Side-chain replacements in an antibody Fv against a SUI1 domain-containing protein

Target, from unclassified Elusimicrobiota: MVDTKDPDGGTHGTPRQPQPVRLAFQRGARGSGVTRLEGLVMHPTHKDLMLGKLKKQLGCGGALKNGTFEFQGDHRDKLGQIMHADGYRVKRIGG

Starting Fv: VH: EVQLVESGGGLVQPGGSLRLSCAASGYIYRFIPMHWVRQAPGKGLEWVGYNIQGLGVTNYNEKFKGRFTISSDKSKNTAYLQMNSLRAEDTAVYYCSRDLGEYGLEYWGQGTLVTVSS VL: DIQMTQSPSSLSASVGDRVTITCRASQAIGNYLAWYQQKPGKAPKLLIYSASSLETGVPSRFSGSGSGTDFTLTISSLQPEDFATYYCQEYKGLPYTFGQGTKVEIK

This is the structural model for those sequences.
Amino acid sequence: MVDTKDPDGGTHGTPRQPQPVRLAFQRGARGSGVTRLEGLVMHPTHKDLMLGKLKKQLGCGGALKNGTFEFQGDHRDKLGQIMHADGYRVKRIGG
Amino acid sequence: EVQLVESGGGLVQPGGSLRLSCAASGYIYRFIPMHWVRQAPGKGLEWVGYNIQGLGVTNYNEKFKGRFTISSDKSKNTAYLQMNSLRAEDTAVYYCSRDLGEYGLEYWGQGTLVTVSS
Amino acid sequence: DIQMTQSPSSLSASVGDRVTITCRASQAIGNYLAWYQQKPGKAPKLLIYSASSLETGVPSRFSGSGSGTDFTLTISSLQPEDFATYYCQEYKGLPYTFGQGTKVEIK
């Protein structure tokens, strides 16, 4: 699959972030699962604040483990939209 | 290109007020902190505080709490530093700067001079 | 609050010299340490972040080392454009604090 650049040539405000943030869904037992947001470059204190906000926006439980966000349920679409609206590149992985 | 431009500095009498502005361009200012840092003439750098607009968070160096208020206007991509009850020791160049977390204060404006003198 | 003690306060050096500036934190800050260069009338410029990572566009003669409480900025071969004041800064916890600065002057 070919990586594509932002069509506007990168004029949109994007946080300094060497690689796209990565979204994955890790399936659990009996149809449960966890959405993972990986690779966000951000101070740990700000990640804690962001976790609180995202749990509220997604209406779910969540945790921060080793710099990776986890949210109960499949929230890849909405979380991807949230991150993209703030200028992050988003790459889906796994599934 | 990220650019930060401060404005609103000038001469003010002790006890007076000023509002400084930091206009940001080339970047969406939401989850990225906007800091205020000051430097008195011939002195070192002093952190004033920051605002993270997208998280609704403002943090201050306790030294300034109560006299200075940091805020922002999402529609104008602008941060503000409201300074009240100014004193001679508040004379400084005031910078806005942007924190990318693990990268320190990567972008700086040119600064705006505030002089508090009778 | 974390106190950052920088030394020396000033130094005189010649072009080509190896220059070392140290910074000590009053408590452990991991690698949340940055170094800045500032020339008169200009905003500070980020040189080093995460204690040892070189910011884009900064010459390789600049290097940072250390972790925890003791940190060093080294200029391996001083150039004419390196005469400036240098600041360390911790960003581990709030409030963020700077060292008092080290002025590097021509001998």

The site comprised helical target residues, including His46, Leu49, Met50, Lys53 and Asp86, and loop residues, including Arg16, Val41, Met42, His43 and Tyr88. At the start, heavy CDR-H1 lay against Met50 and Asp86, CDR-H2 along His46 to Lys53, and CDR-H3 over Arg16 and Val41. The light chain reached Arg16, His43 and Pro44.

All structures and binding outcomes here were computed, with no affinity measurements behind them. Numbering is sequential along each chain, and binder residues are marked heavy or light. Each design was built on and compared with the best one so far, called the reference.

With threonine in place of heavy Arg30 and glutamine in place of heavy Asp99, the binder appeared in the prediction to outbind the starting Fv. In CDR-H1, a salt bridge to target Asp86 gave way to hydrogen bonds from the threonine's side chain and backbone. Heavy Gln99, in CDR-H3, only grazed target His43 and His46. The pose shifted, and neither replacement could be credited alone. Both were carried forward into the new reference.

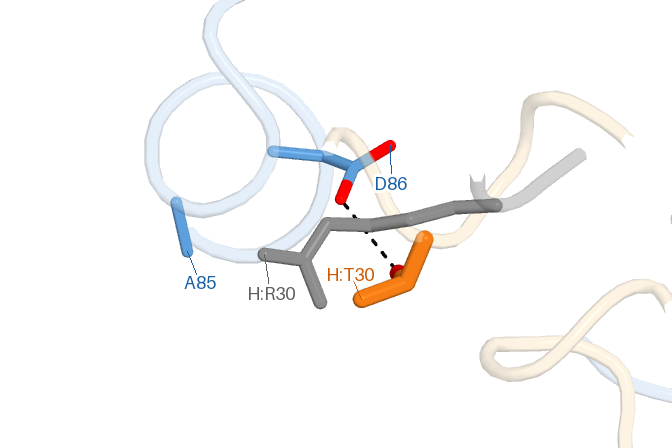
Threonine (orange) in place of heavy Arg30 (gray), with target Ala85 and Asp86 (blue). Here and below, any dashes link polar atoms that lie close in one sampled model; the text goes by what most predictions agree on, which may be fewer bonds.

After glutamine was put in place of heavy Ile32, the binder was predicted to bind far more tightly. The isoleucine, in CDR-H1, had rested on target Pro15. The glutamine instead lay against target Met42 and hydrogen-bonded to Tyr88 and the Val41 backbone, polar partners that a hydrocarbon side chain could not satisfy. The pose shifted, bringing heavy Tyr29 onto target Tyr88 and heavy Phe31 onto target Met83. This design became the reference.

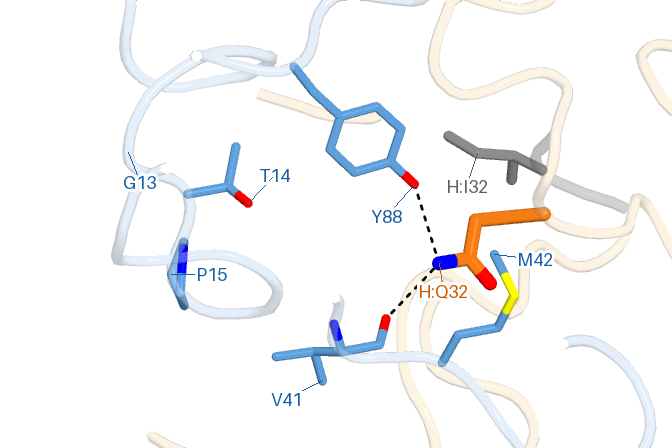
Glutamine in place of heavy Ile32, with target Pro15, Val41, Met42 and Tyr88.

With phenylalanine in place of heavy Tyr103, predicted binding stayed level. Either ring packed against target Arg16 and Val41, so the hydroxyl seemed dispensable at this CDR-H3 position. The reference kept its tyrosine.

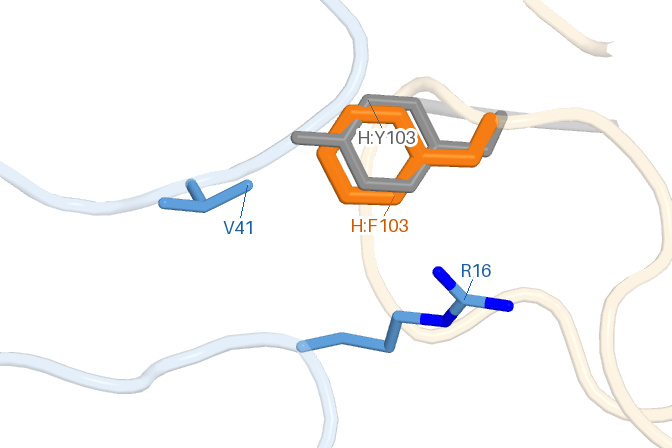
Phenylalanine in place of heavy Tyr103, with target Arg16 and Val41.

Phenylalanine in place of heavy Tyr50, together with glutamate in place of heavy Leu100, made for an essentially unchanged binder in the model. The CDR-H2 ring stayed on target His46 and also reached Leu49. In CDR-H3, the glutamate lay against target Arg16 as the leucine had, but formed no salt bridge despite its charge. Neither replacement was kept.

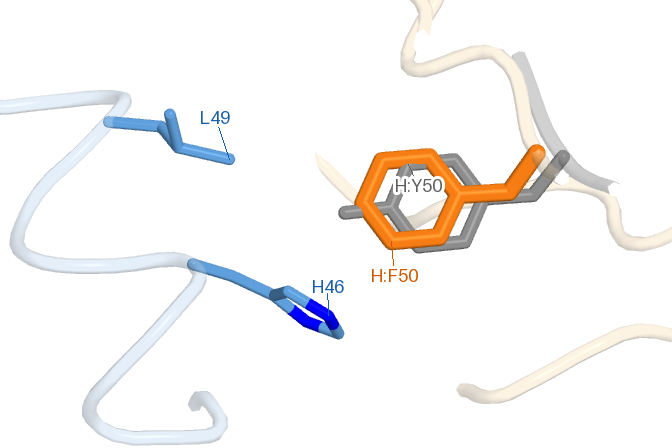
Phenylalanine in place of heavy Tyr50, with target His46 and Leu49.

Versus the reference, the design with valine in place of heavy Thr30 was predicted to be much the weaker binder. Valine has nearly the shape of threonine, and it retained the backbone hydrogen bond to target Asp86, but its side chain could only press against that residue. The loss of the hydroxyl's hydrogen bond was the likely cause, and the threonine stayed.

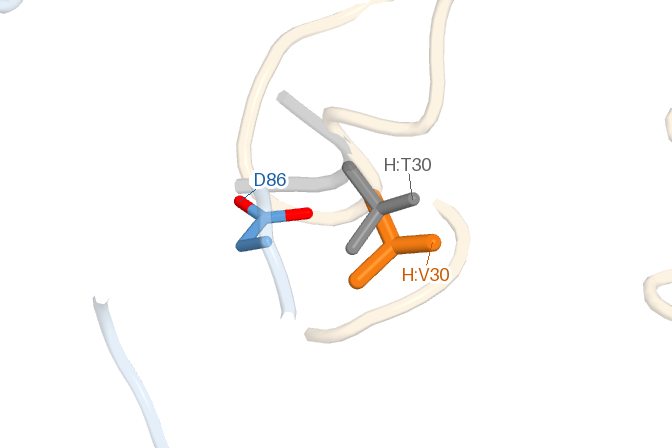
Valine in place of heavy Thr30, with target Asp86.

Introduced together, histidine in place of heavy Tyr29 and tyrosine in place of light Lys92 were a neutral change for computed binding. The histidine gave up the tyrosine's contact with target Thr14, but still covered Gly87 and Tyr88 and hydrogen-bonded to the Asp86 backbone. Light position 92, in CDR-L3, hardly reached the target with either side chain. The reference was unchanged.

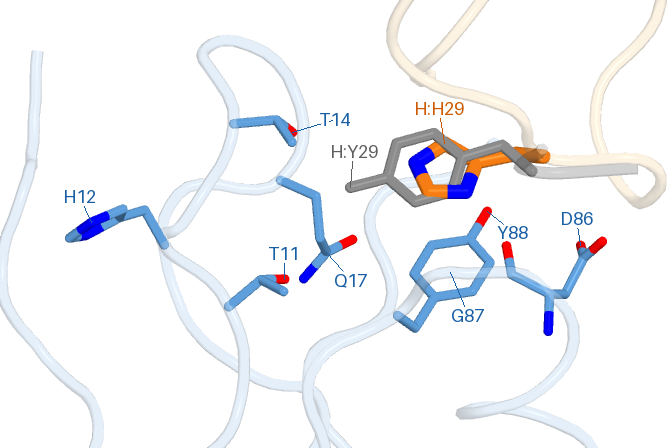
Histidine in place of heavy Tyr29, with target Thr14, Asp86, Gly87 and Tyr88.

With phenylalanine in place of heavy Tyr50 and asparagine in place of heavy Gly101, the modelled binder appeared to fall far short of the reference. The CDR-H3 glycine had only skirted target Arg16 and Val41 to His43. The asparagine pressed on Val41, the pose moved, and heavy Gln32 lost its bond to the Val41 backbone. The phenylalanine had been tolerated in an earlier pair, which pointed to the asparagine without isolating it. Both were dropped.

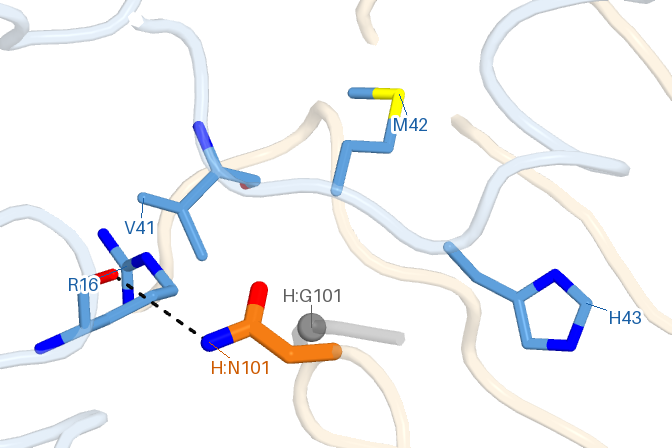
Asparagine in place of heavy Gly101, with target Arg16, Val41, Met42 and His43.

After tryptophan was put in place of heavy Tyr107, the binder was expected to bind more loosely. The tyrosine, at the end of CDR-H3, had just brushed target Arg16, and the tryptophan found no lasting contact. Heavy Gln32 came off target Met42, while heavy Gly101 gained a backbone bond to target His43. Any cost of the larger ring seemed indirect, and it was not kept.

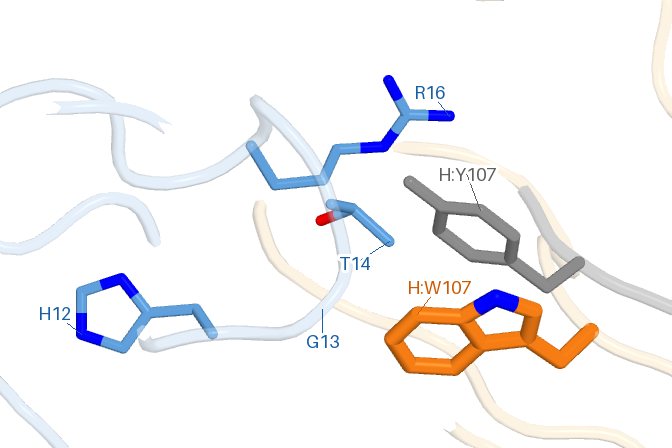
Tryptophan in place of heavy Tyr107, with target His12, Gly13, Thr14 and Arg16.

With tyrosine in place of heavy Phe31 and glycine in place of heavy Pro33, predicted binding fell sharply. The phenylalanine had nestled among target Met50, Ile82, Met83 and Asp86. The tyrosine left Ile82 and Met83 for Met42 and Lys53, and the glycine lost the proline's contact with target His46. Although the tyrosine hydrogen-bonded to Asp86, heavy Thr30 no longer did. Either replacement could have unsettled CDR-H1, and both were discarded.

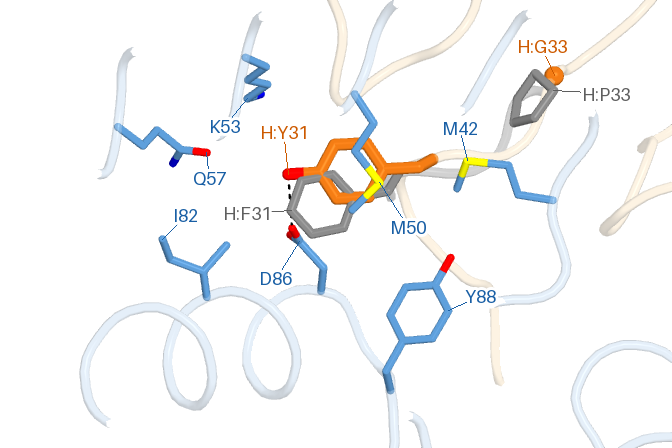
Tyrosine in place of heavy Phe31 and glycine in place of heavy Pro33, with target Met42, Met50, Lys53, Ile82 and Asp86.

Against the target, asparagine in place of heavy Tyr29 made for a binder of about the same predicted strength. It hydrogen-bonded to the target Asp86 backbone and touched Tyr88, while the tyrosine's packing on Thr14 and Gly87 lapsed. As the histidine had suggested, a large ring seemed unnecessary here. The reference stood.

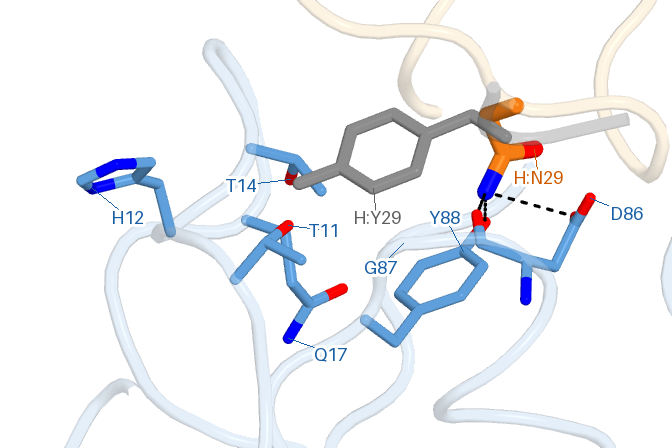
Asparagine in place of heavy Tyr29, with target Thr14, Asp86, Gly87 and Tyr88.

Versus the reference, the design with serine in place of heavy Gly54 was probably the weaker binder, as computed. The CDR-H2 glycine had sat at the fringe of target Lys53. The serine also approached target Asp86 without bonding to it, and heavy Phe31 lost contact with target Met83. Even a small side chain may have crowded this spot, so the glycine remained.

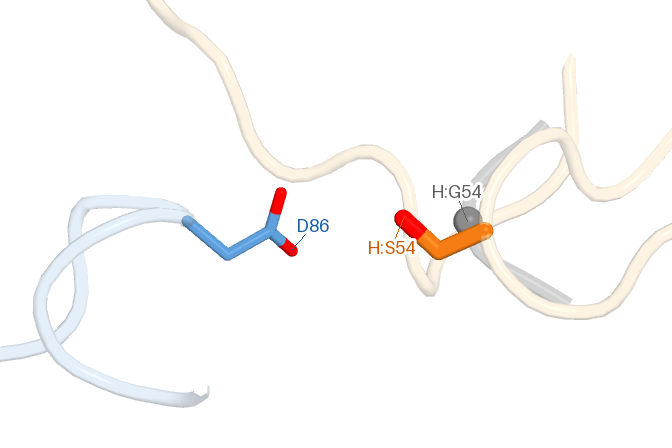
Serine in place of heavy Gly54, with target Asp86.

Introduced together, aspartate in place of heavy Glu102 and lysine in place of light Tyr91 were a major setback for predicted binding. The aspartate packed on target Val41, Met42 and His43, which the CDR-H3 glutamate had only skimmed. In CDR-L3, the lysine kept the backbone hydrogen bond to His43 but lost the ring's packing against it. That loss, or an acid held against a partly nonpolar surface, may have been responsible. Neither replacement was retained.

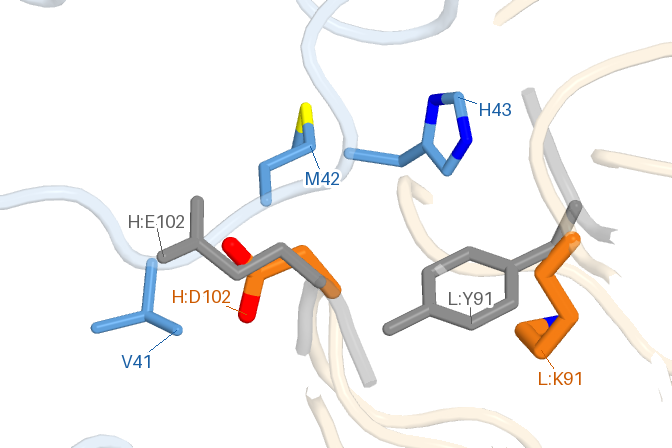
Aspartate in place of heavy Glu102 and lysine in place of light Tyr91, with target Val41, Met42 and His43.

With arginine in place of heavy Phe31 and proline in place of heavy Gly101, the binder was predicted to underperform the reference badly. The complex could not be modelled reliably, so there were no new contacts to interpret. A charge in the phenylalanine's hydrophobic patch and a rigid residue in CDR-H3 were both plausible liabilities. The pair was set aside.

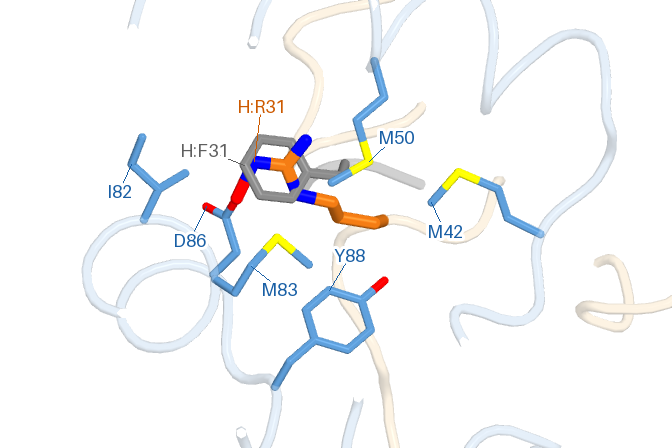
Arginine in place of heavy Phe31, with target Met42, Met50, Ile82, Met83, Asp86 and Tyr88.

After tryptophan was put in place of heavy Phe31, the modelled binder likely bound more loosely. The indole stayed on target Met50 and Asp86, but traded Ile82 and Met83 for Lys53 and Leu54. The tyrosine had left the same patch, which suggested a recess best fitted by a plain phenyl ring. The phenylalanine was kept.

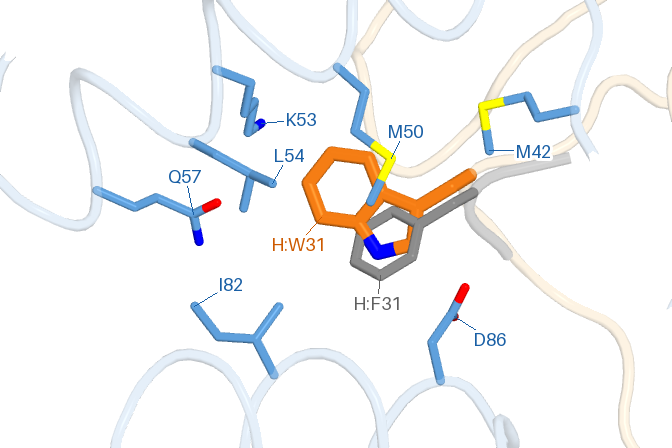
Tryptophan in place of heavy Phe31, with target Met50, Lys53, Leu54, Ile82 and Asp86.

With leucine in place of heavy Gly101, computed binding fell. The leucine added packing on target Gln17 and Val41, but the pose shifted. Heavy Gln32 lost its bond to target Tyr88, heavy Phe31 left target Met83, and heavy Leu100 left target Arg16. In line with the asparagine and proline designs, this position seemed to need glycine's small size or flexibility. The reference was unchanged.

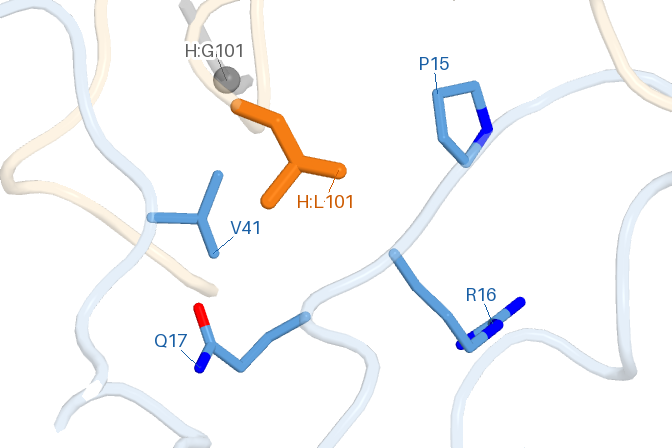
Leucine in place of heavy Gly101, with target Pro15, Arg16, Gln17 and Val41.

Against the target, glutamate in place of heavy Gln99 made for a worse binder in the prediction. It formed a hydrogen bond to target His46, which the glutamine had scarcely reached, so the contacts did not explain the decline. A charge may have been costly here, consistent with the earlier gain when aspartate was removed as part of a pair. The glutamine stayed.

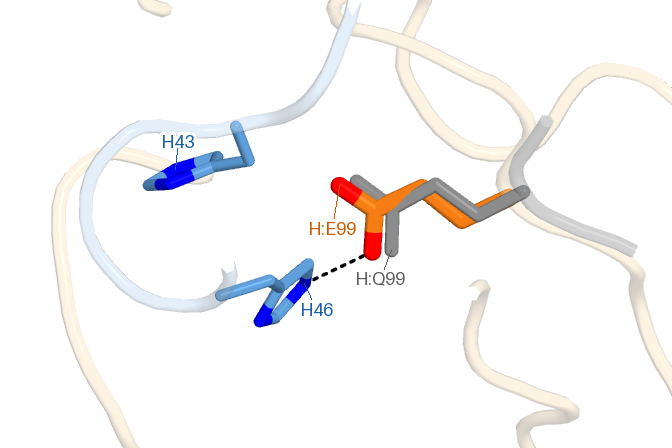
Glutamate in place of heavy Gln99, with target His43 and His46.

Versus the reference, the design with aspartate in place of heavy Gly54 was predicted to be by far the weaker binder. Where the glycine had no side chain, a carboxylate now sat close to target Asp86. Repulsion between like charges probably added to the crowding inferred for serine, and the replacement was dropped.

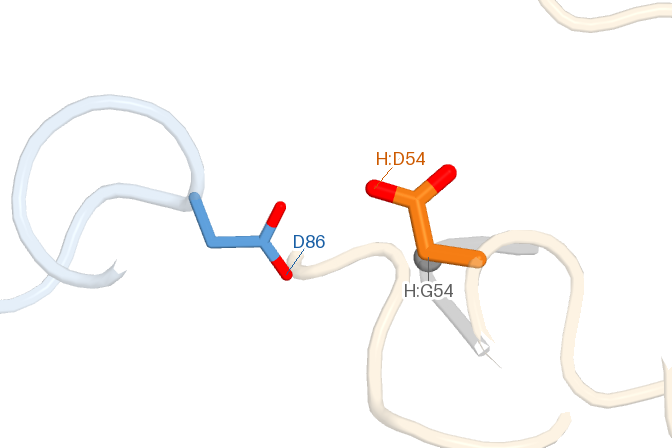
Aspartate in place of heavy Gly54, with target Asp86.

Introduced together, tyrosine in place of heavy Leu100 and phenylalanine in place of heavy Tyr103 were a setback for modelled binding. Both rings lay on target Arg16, but heavy position 103 lost target Val41 and heavy Gln32 lost target Met42. Since the phenylalanine alone had been neutral, the bulk of the new tyrosine was the likelier cause. Neither was carried forward.

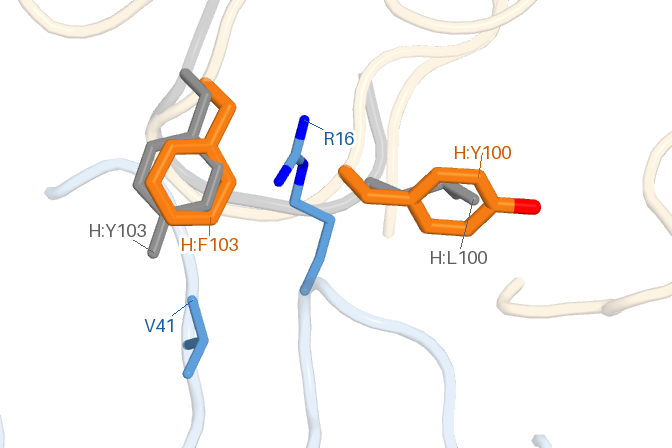
Tyrosine in place of heavy Leu100 and phenylalanine in place of heavy Tyr103, with target Arg16 and Val41.

The best design overall carried heavy Thr30, Gln32 and Gln99. Its interface was modelled with confidence, and it was predicted to bind far better than the starting Fv.

Final Fv: VH: EVQLVESGGGLVQPGGSLRLSCAASGYIYTFQPMHWVRQAPGKGLEWVGYNIQGLGVTNYNEKFKGRFTISSDKSKNTAYLQMNSLRAEDTAVYYCSRQLGEYGLEYWGQGTLVTVSS VL: DIQMTQSPSSLSASVGDRVTITCRASQAIGNYLAWYQQKPGKAPKLLIYSASSLETGVPSRFSGSGSGTDFTLTISSLQPEDFATYYCQEYKGLPYTFGQGTKVEIK

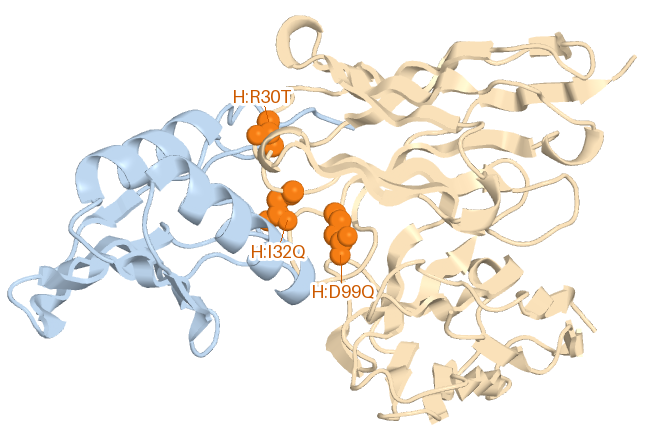
The final complex, with the target pale blue, the binder pale orange and the side chains that differ from the start as orange spheres.

The predictions favored an interface centered on CDR-H1. They called for a small hydroxyl side chain at heavy 30 to bond with target Asp86, phenylalanine at heavy 31 against target Met50, Ile82 and Met83, and glutamine at heavy 32 to reach target Tyr88 and the Val41 backbone. Around this core, heavy Pro33, Tyr50 and Ile52 covered target His46, heavy Leu55 and Val57 covered target Leu49, and light Tyr32 and Tyr91 met target His43. Heavy Glu106 and light Glu55 formed salt bridges with target Arg16. These supporting residues were not varied singly. Heavy 29 accepted smaller polar side chains, and heavy 103 either tyrosine or phenylalanine.

The predictions also favored glycine at heavy 54 and 101 and neutral glutamine at heavy 99. They argued against valine at heavy 30, larger rings at heavy 31 and 107, probably a ring at heavy 100, and an acid beside target Asp86. New contacts generally did not improve predicted binding when they came at the expense of those made by heavy 30 to 32.